# Designing a minibinder against an IS200-like transposase domain

A helical tryptophan is the landmark of this site on the target, a bacterial Transposase IS200-like domain-containing protein. The site also includes a second tryptophan, a tyrosine, a cysteine and a strand edge. All structures and outcomes here are model predictions, not experimental results.

Target sequence: MGMEYWRKSIRLNGWDYRFPAFYFITICTKNRNHYFGEIRDGVTGLSEQGCAAWYFWNQIPVHFDNVKLDAFVVMPNHVHGIIQIIPDENGIYISKNDDVESRHGVILHHRREFGKPISKSLSVICNQYKGAVTRWCNQKNYEFAWQSRFYDHIIRNEKSLQNIRQYIEMNPVNWKSGRQQDISSRF

Starting 65-residue binder: MIRVSRDEKGRLQATSKNGIEFEAKEEDGEAVARSDNPKVGPRVTNSDEDPFDFMMLLLRDLDSQ

Initially, the binder's first strand pairs with target Leu46 through the backbone of Ile2. Binder Val4, Arg6 and Leu12 rest against target Trp54, while Phe52, Asp53 and Met56 on the binder's helix meet target Trp136. Every edit is made to the binder and judged against the working design, the best so far.

## The helix facing target Trp136

Problem: Determine whether predicted binding rises after p.Asp53Arg.

Solution: No, it falls sharply. Binder Asp53 hydrogen-bonds to target Trp136, and the arginine design cannot be placed reliably. A long, positive side chain probably cannot replace that hydrogen-bond acceptor.

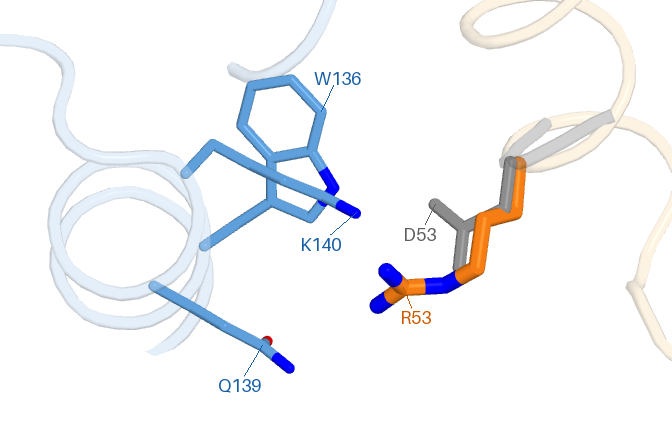
Overlaid on the earlier pose, p.Asp53Arg appears with the old side chain gray, the new one orange, and target Trp136, Gln139 and Lys140 blue. Dashes in these pictures mark polar contacts in a single prediction; the discussion ignores those that don't recur across predictions.

Problem: Make a call on p.Ile2His/p.Asp53Gln/p.Arg60His: keep, cut, or indifferent?

Solution: Cut; predicted binding worsens greatly. Beforehand, binder Ile2 touches target Cys51, Asp53 bonds to target Trp136, and helical Arg60 grazes target Tyr142. Afterwards the pose is uncertain, and no single edit can be blamed.

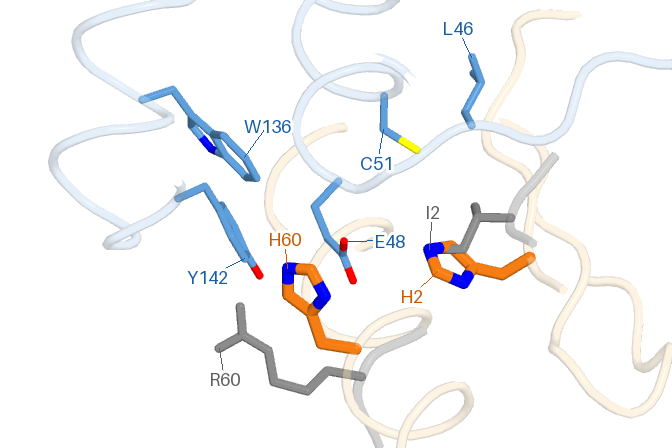
Edits p.Ile2His/p.Arg60His are overlaid on the earlier pose near target Leu46, Cys51 and Tyr142.

Problem: Does p.Phe52Tyr reduce the binder's predicted affinity?

Solution: Yes, it seems to drop steeply. Binder Phe52 nestles among target Cys51, Ala52, Tyr55 and Trp136. Tyrosine yields no dependable pose, perhaps because its hydroxyl suits this largely nonpolar pocket poorly.

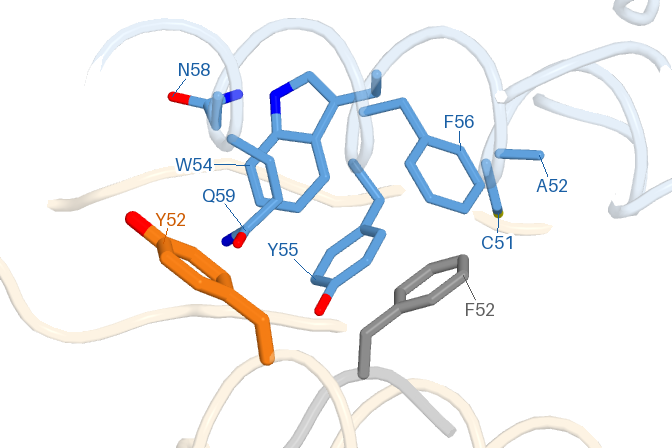
Edit p.Phe52Tyr is shown with target Cys51, Ala52 and Tyr55.

## The strands beside target Trp54

Problem: Characterise the effect of p.Leu12Met on binding.

Solution: Favourable: predicted binding improves greatly, and Met12 joins the working design. On the binder's second strand, leucine contacts target Trp54, whereas the longer, flexible methionine also reaches Tyr55, which plausibly explains the gain. Elsewhere, binder Asp53 gains a salt bridge with target Lys140, and binder Val4 loses contact with target Cys51.

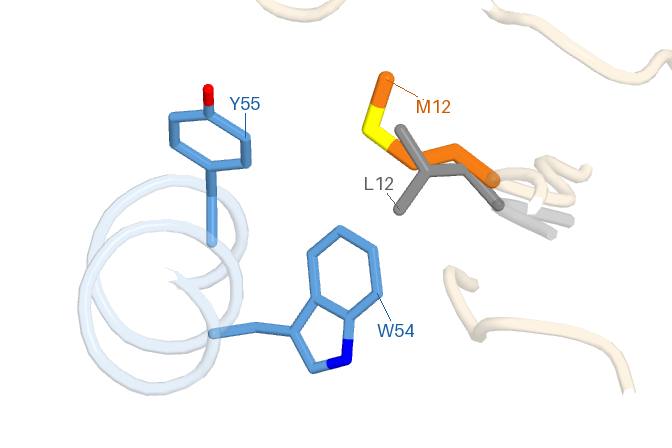
Edit p.Leu12Met is shown with target Trp54 and Tyr55.

Problem: Tighter or looser binding after p.Arg6Leu?

Solution: Tighter, by prediction, so Leu6 is carried forward. Both side chains lie against target Trp54 and Asn58 from the first strand. Leucine may cover the aromatic ring without the cost of partly burying a charge.

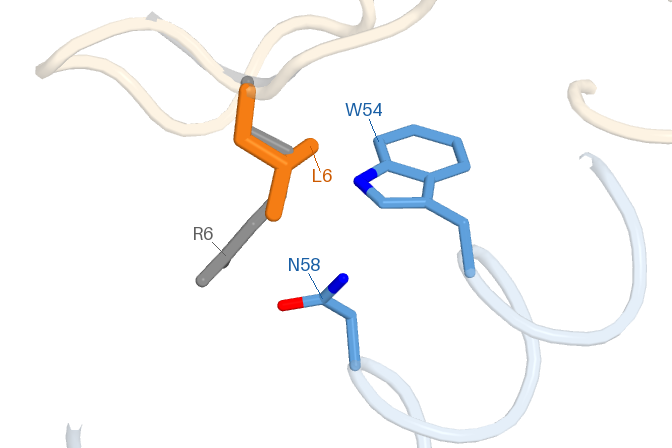
Edit p.Arg6Leu is shown with target Trp54 and Asn58.

## The periphery and target Glu48

Problem: Determine whether predicted binding rises after p.Lys25Trp.

Solution: Yes, it rises, and Trp25 stays. Neither residue at this third-strand position touches the target consistently, so the contacts do not explain the gain.

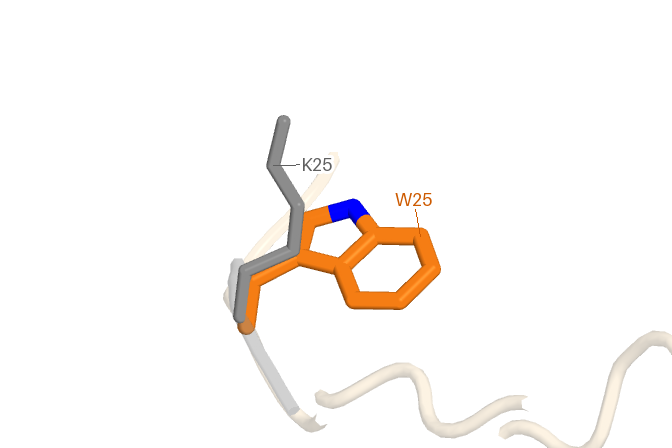
Edit p.Lys25Trp is shown with no target residue near enough to draw.

Problem: Make a call on p.Asn18Ser: keep, cut, or indifferent?

Solution: Indifferent; predicted binding is about flat. This binder loop position has no lasting target contact either way, and the working design retains Asn18.

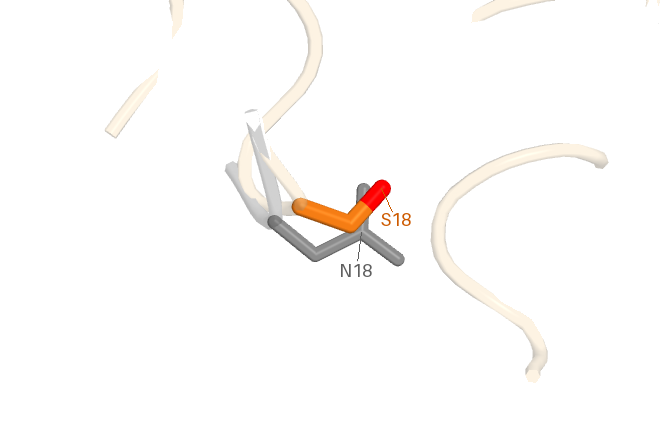
Edit p.Asn18Ser is shown with no target residue in drawing range.

Problem: Does p.Lys17Arg/p.Asn18Ser/p.Asp61Arg reduce predicted affinity?

Solution: No, it seems to increase, and all three edits are adopted. Binder Arg17 preserves the loop's salt bridge with target Glu48, while position 18 and helical position 61 still lack stable contacts. Binder Asp63 now approaches the similarly negative Glu48. The contacts offer no clear explanation, and only the serine has been tested alone, to little effect.

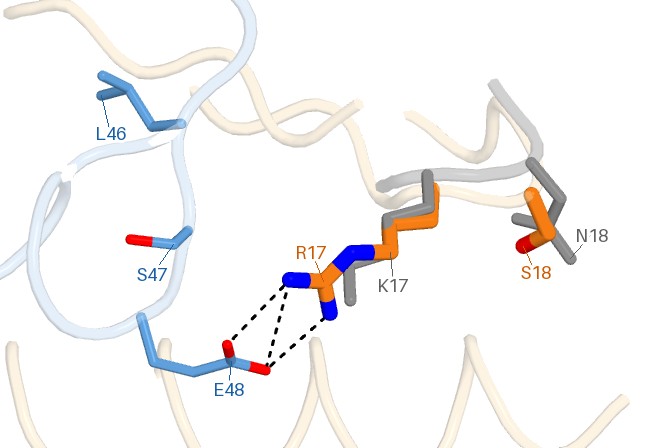
Edits p.Lys17Arg/p.Asn18Ser are shown with target Leu46, Ser47 and Glu48.

## The pocket at target Trp136 and its rim

Problem: Characterise the effect of p.Phe52Arg on binding.

Solution: Unfavourable: predicted binding suffers badly, and no trustworthy pose emerges. The likely cause is a charge replacing the ring that sits between target Tyr55 and Trp136.

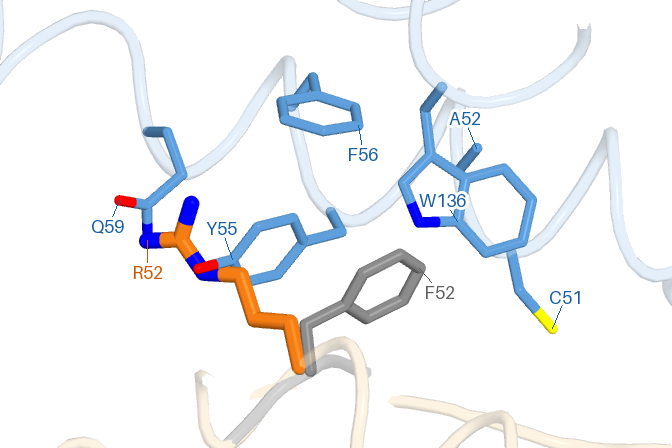
Edit p.Phe52Arg is overlaid on the earlier pose near target Cys51, Tyr55 and Trp136.

Problem: Tighter or looser binding after p.Asp53Ile?

Solution: Much looser, as modelled. Isoleucine only brushes target Trp136 and Lys140. Losing aspartate's hydrogen bond and salt bridge to them probably accounts for the drop.

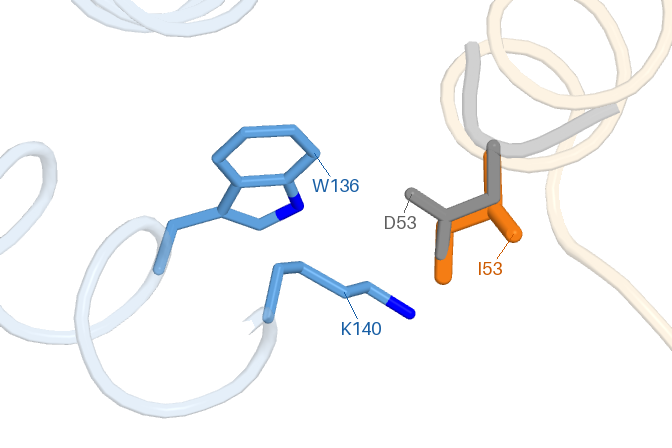
Edit p.Asp53Ile is shown with target Trp136 and Lys140.

Problem: Determine whether predicted binding rises after p.Phe52Leu.

Solution: No, it falls a long way. Leucine still meets target Ala52, Tyr55 and Trp136 but trades Cys51 for Phe56, and binder Ile2 loses its packing against target Leu46. Being nonpolar is apparently insufficient without phenylalanine's flat shape.

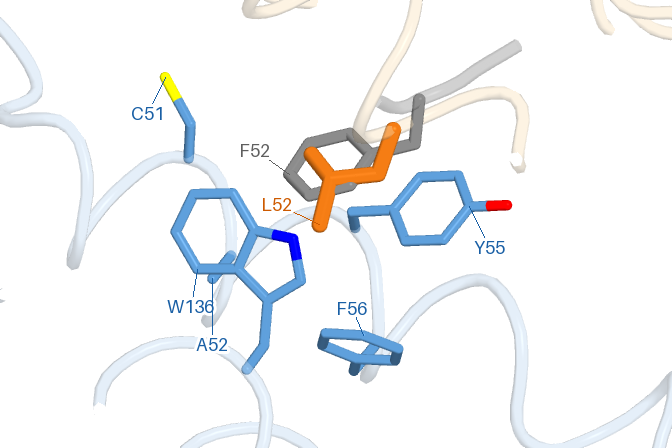
Edit p.Phe52Leu is shown with target Cys51, Tyr55, Phe56 and Trp136.

Problem: Make a call on p.Met12Val/p.Phe52Trp/p.Arg60Trp: keep, cut, or indifferent?

Solution: Cut; predicted binding is far worse. Binder Val12 touches target Trp54 but misses Tyr55, binder Trp52 keeps phenylalanine's partners, and position 60 remains without a regular contact. Contacts at the binder's N-terminus also shift. Shorter reach at 12 or crowding at 52 could each contribute.

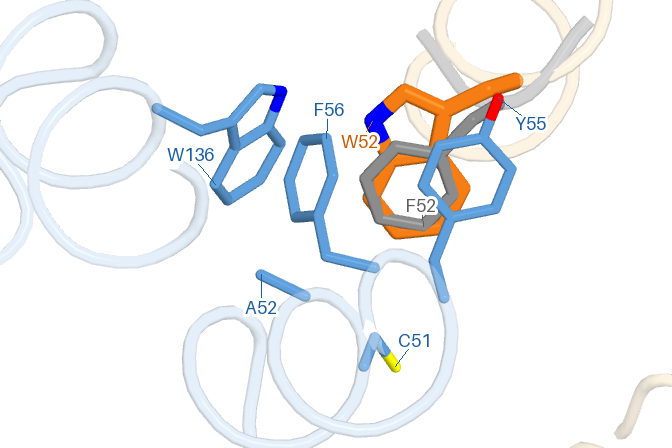
Edit p.Phe52Trp is shown with target Cys51, Ala52, Tyr55 and Trp136.

Problem: Does p.Leu6Trp/p.Phe52Tyr/p.Arg60Tyr reduce predicted affinity?

Solution: Yes, it seems to decrease severely. With no reliable placement, it is unclear what becomes of binder Leu6's contacts with target Trp54 and Asn58, or of the pocket contacts. Tyr52 is very costly alone and may suffice to explain this.

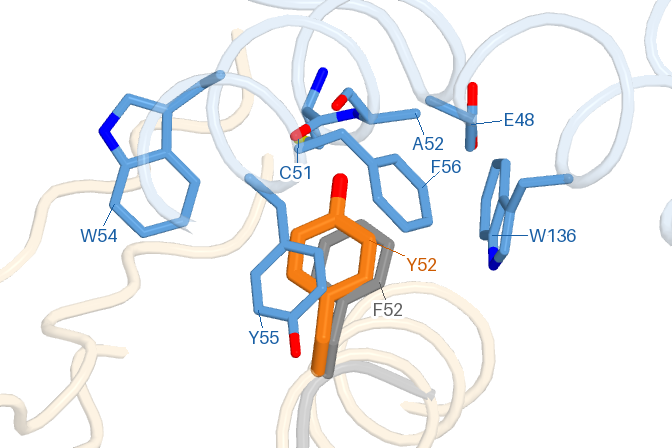
Edit p.Phe52Tyr is overlaid on the earlier pose near target Cys51, Tyr55 and Trp136.

Problem: Characterise the effect of p.Phe52Asp on binding.

Solution: Strongly unfavourable in the prediction, with the pose unresolved. Aspartate is presumably too small to fill the pocket and too costly to strip of water.

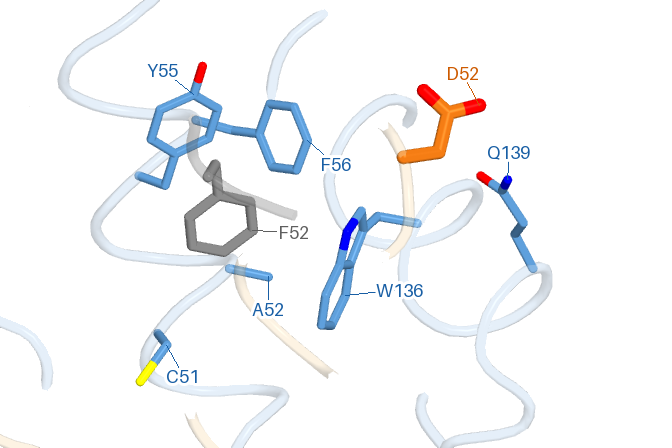
Edit p.Phe52Asp is overlaid on the earlier pose near target Ala52, Tyr55 and Trp136.

Problem: Tighter or looser binding after p.Arg60Gln?

Solution: Neither, really, as computed, so Arg60 stays. Glutamine adds a hydrogen bond to target Tyr142 where arginine has no stable partner, while binder Ile2 loses packing against target Leu46. These may cancel, or the new bond may offer little over bonding to water.

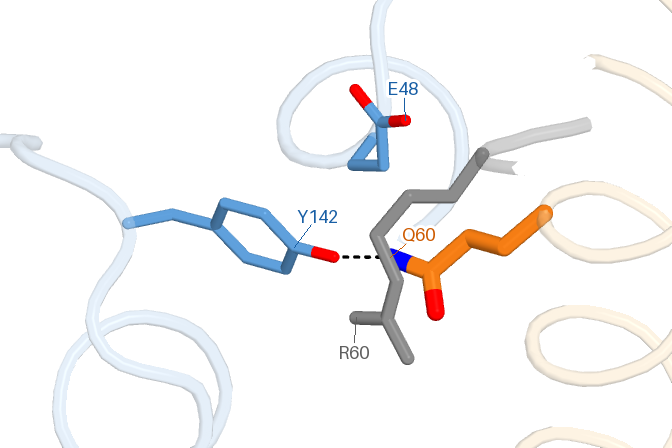
Edit p.Arg60Gln is shown with target Glu48 and Tyr142.

Problem: Determine whether predicted binding rises after p.Met1Asp/p.Ser5Val/p.Phe52Val.

Solution: No, it falls heavily. In the working design, terminal Met1 lies against target Arg40 and Gly45, first-strand Ser5 skims target Trp54, and Phe52 fills the pocket. The edited design has no convincing pose. Losing the ring is a plausible cause, though not isolated here.

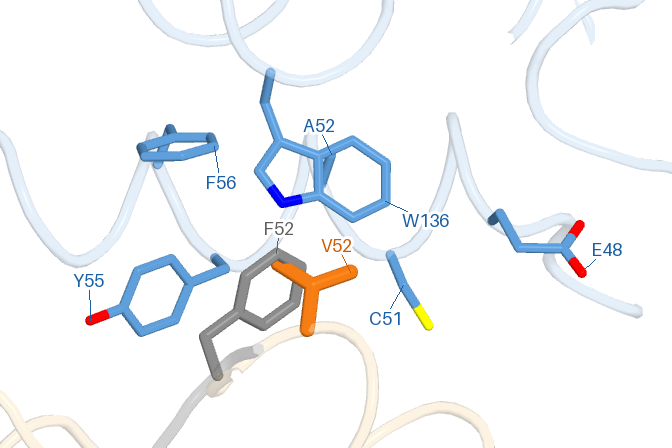
Edit p.Phe52Val is overlaid on the earlier pose near target Cys51, Tyr55 and Trp136.

Problem: Make a call on p.Asp53Pro: keep, cut, or indifferent?

Solution: Cut; predicted binding worsens. Proline leans on target Trp136 but forfeits the hydrogen bond to it and the salt bridge with Lys140. That packing may be why the loss is milder than with isoleucine.

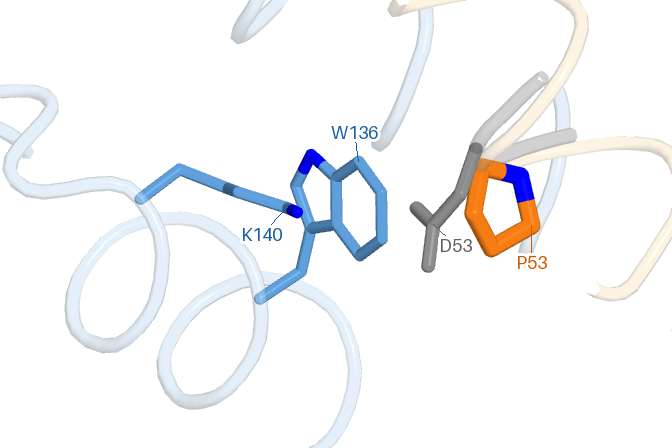
Edit p.Asp53Pro is shown with target Trp136 and Lys140.

## The whole interface

The best design carries p.Arg6Leu/p.Leu12Met/p.Lys17Arg/p.Asn18Ser/p.Lys25Trp/p.Asp61Arg. It is predicted to bind far better than the start, with a confidently modelled interface.

Final sequence: MIRVSLDEKGRMQATSRSGIEFEAWEEDGEAVARSDNPKVGPRVTNSDEDPFDFMMLLLRRLDSQ

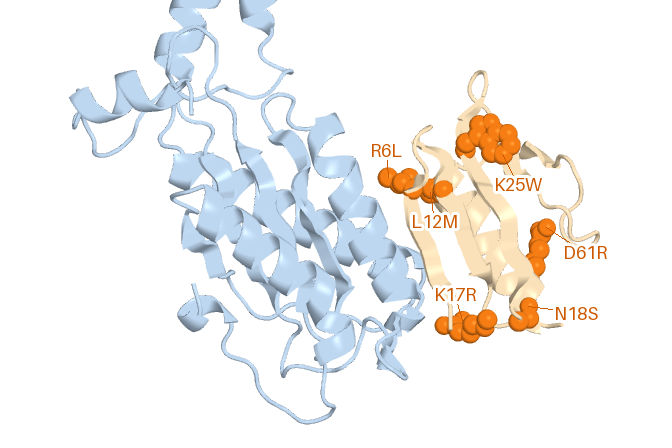
The final complex shows the target in pale blue, the binder in pale orange, and side chains changed from the start as orange spheres.

On the binder's helix, the predictions favour phenylalanine at 52 for the pocket beside target Trp136, and aspartate at 53 to bond with target Trp136 and Lys140. They argue against smaller, more polar or charged replacements for Phe52, possibly bulkier ones too, and against giving up the carboxylate at 53.

On the strands, they favour nonpolar side chains over target Trp54: leucine at 6, and methionine at 12, long enough to reach target Tyr55. The favoured design also keeps binder Ile2 paired with target Leu46, binder Met56 against target Cys51 and Trp136, and a positive residue at 17 facing target Glu48.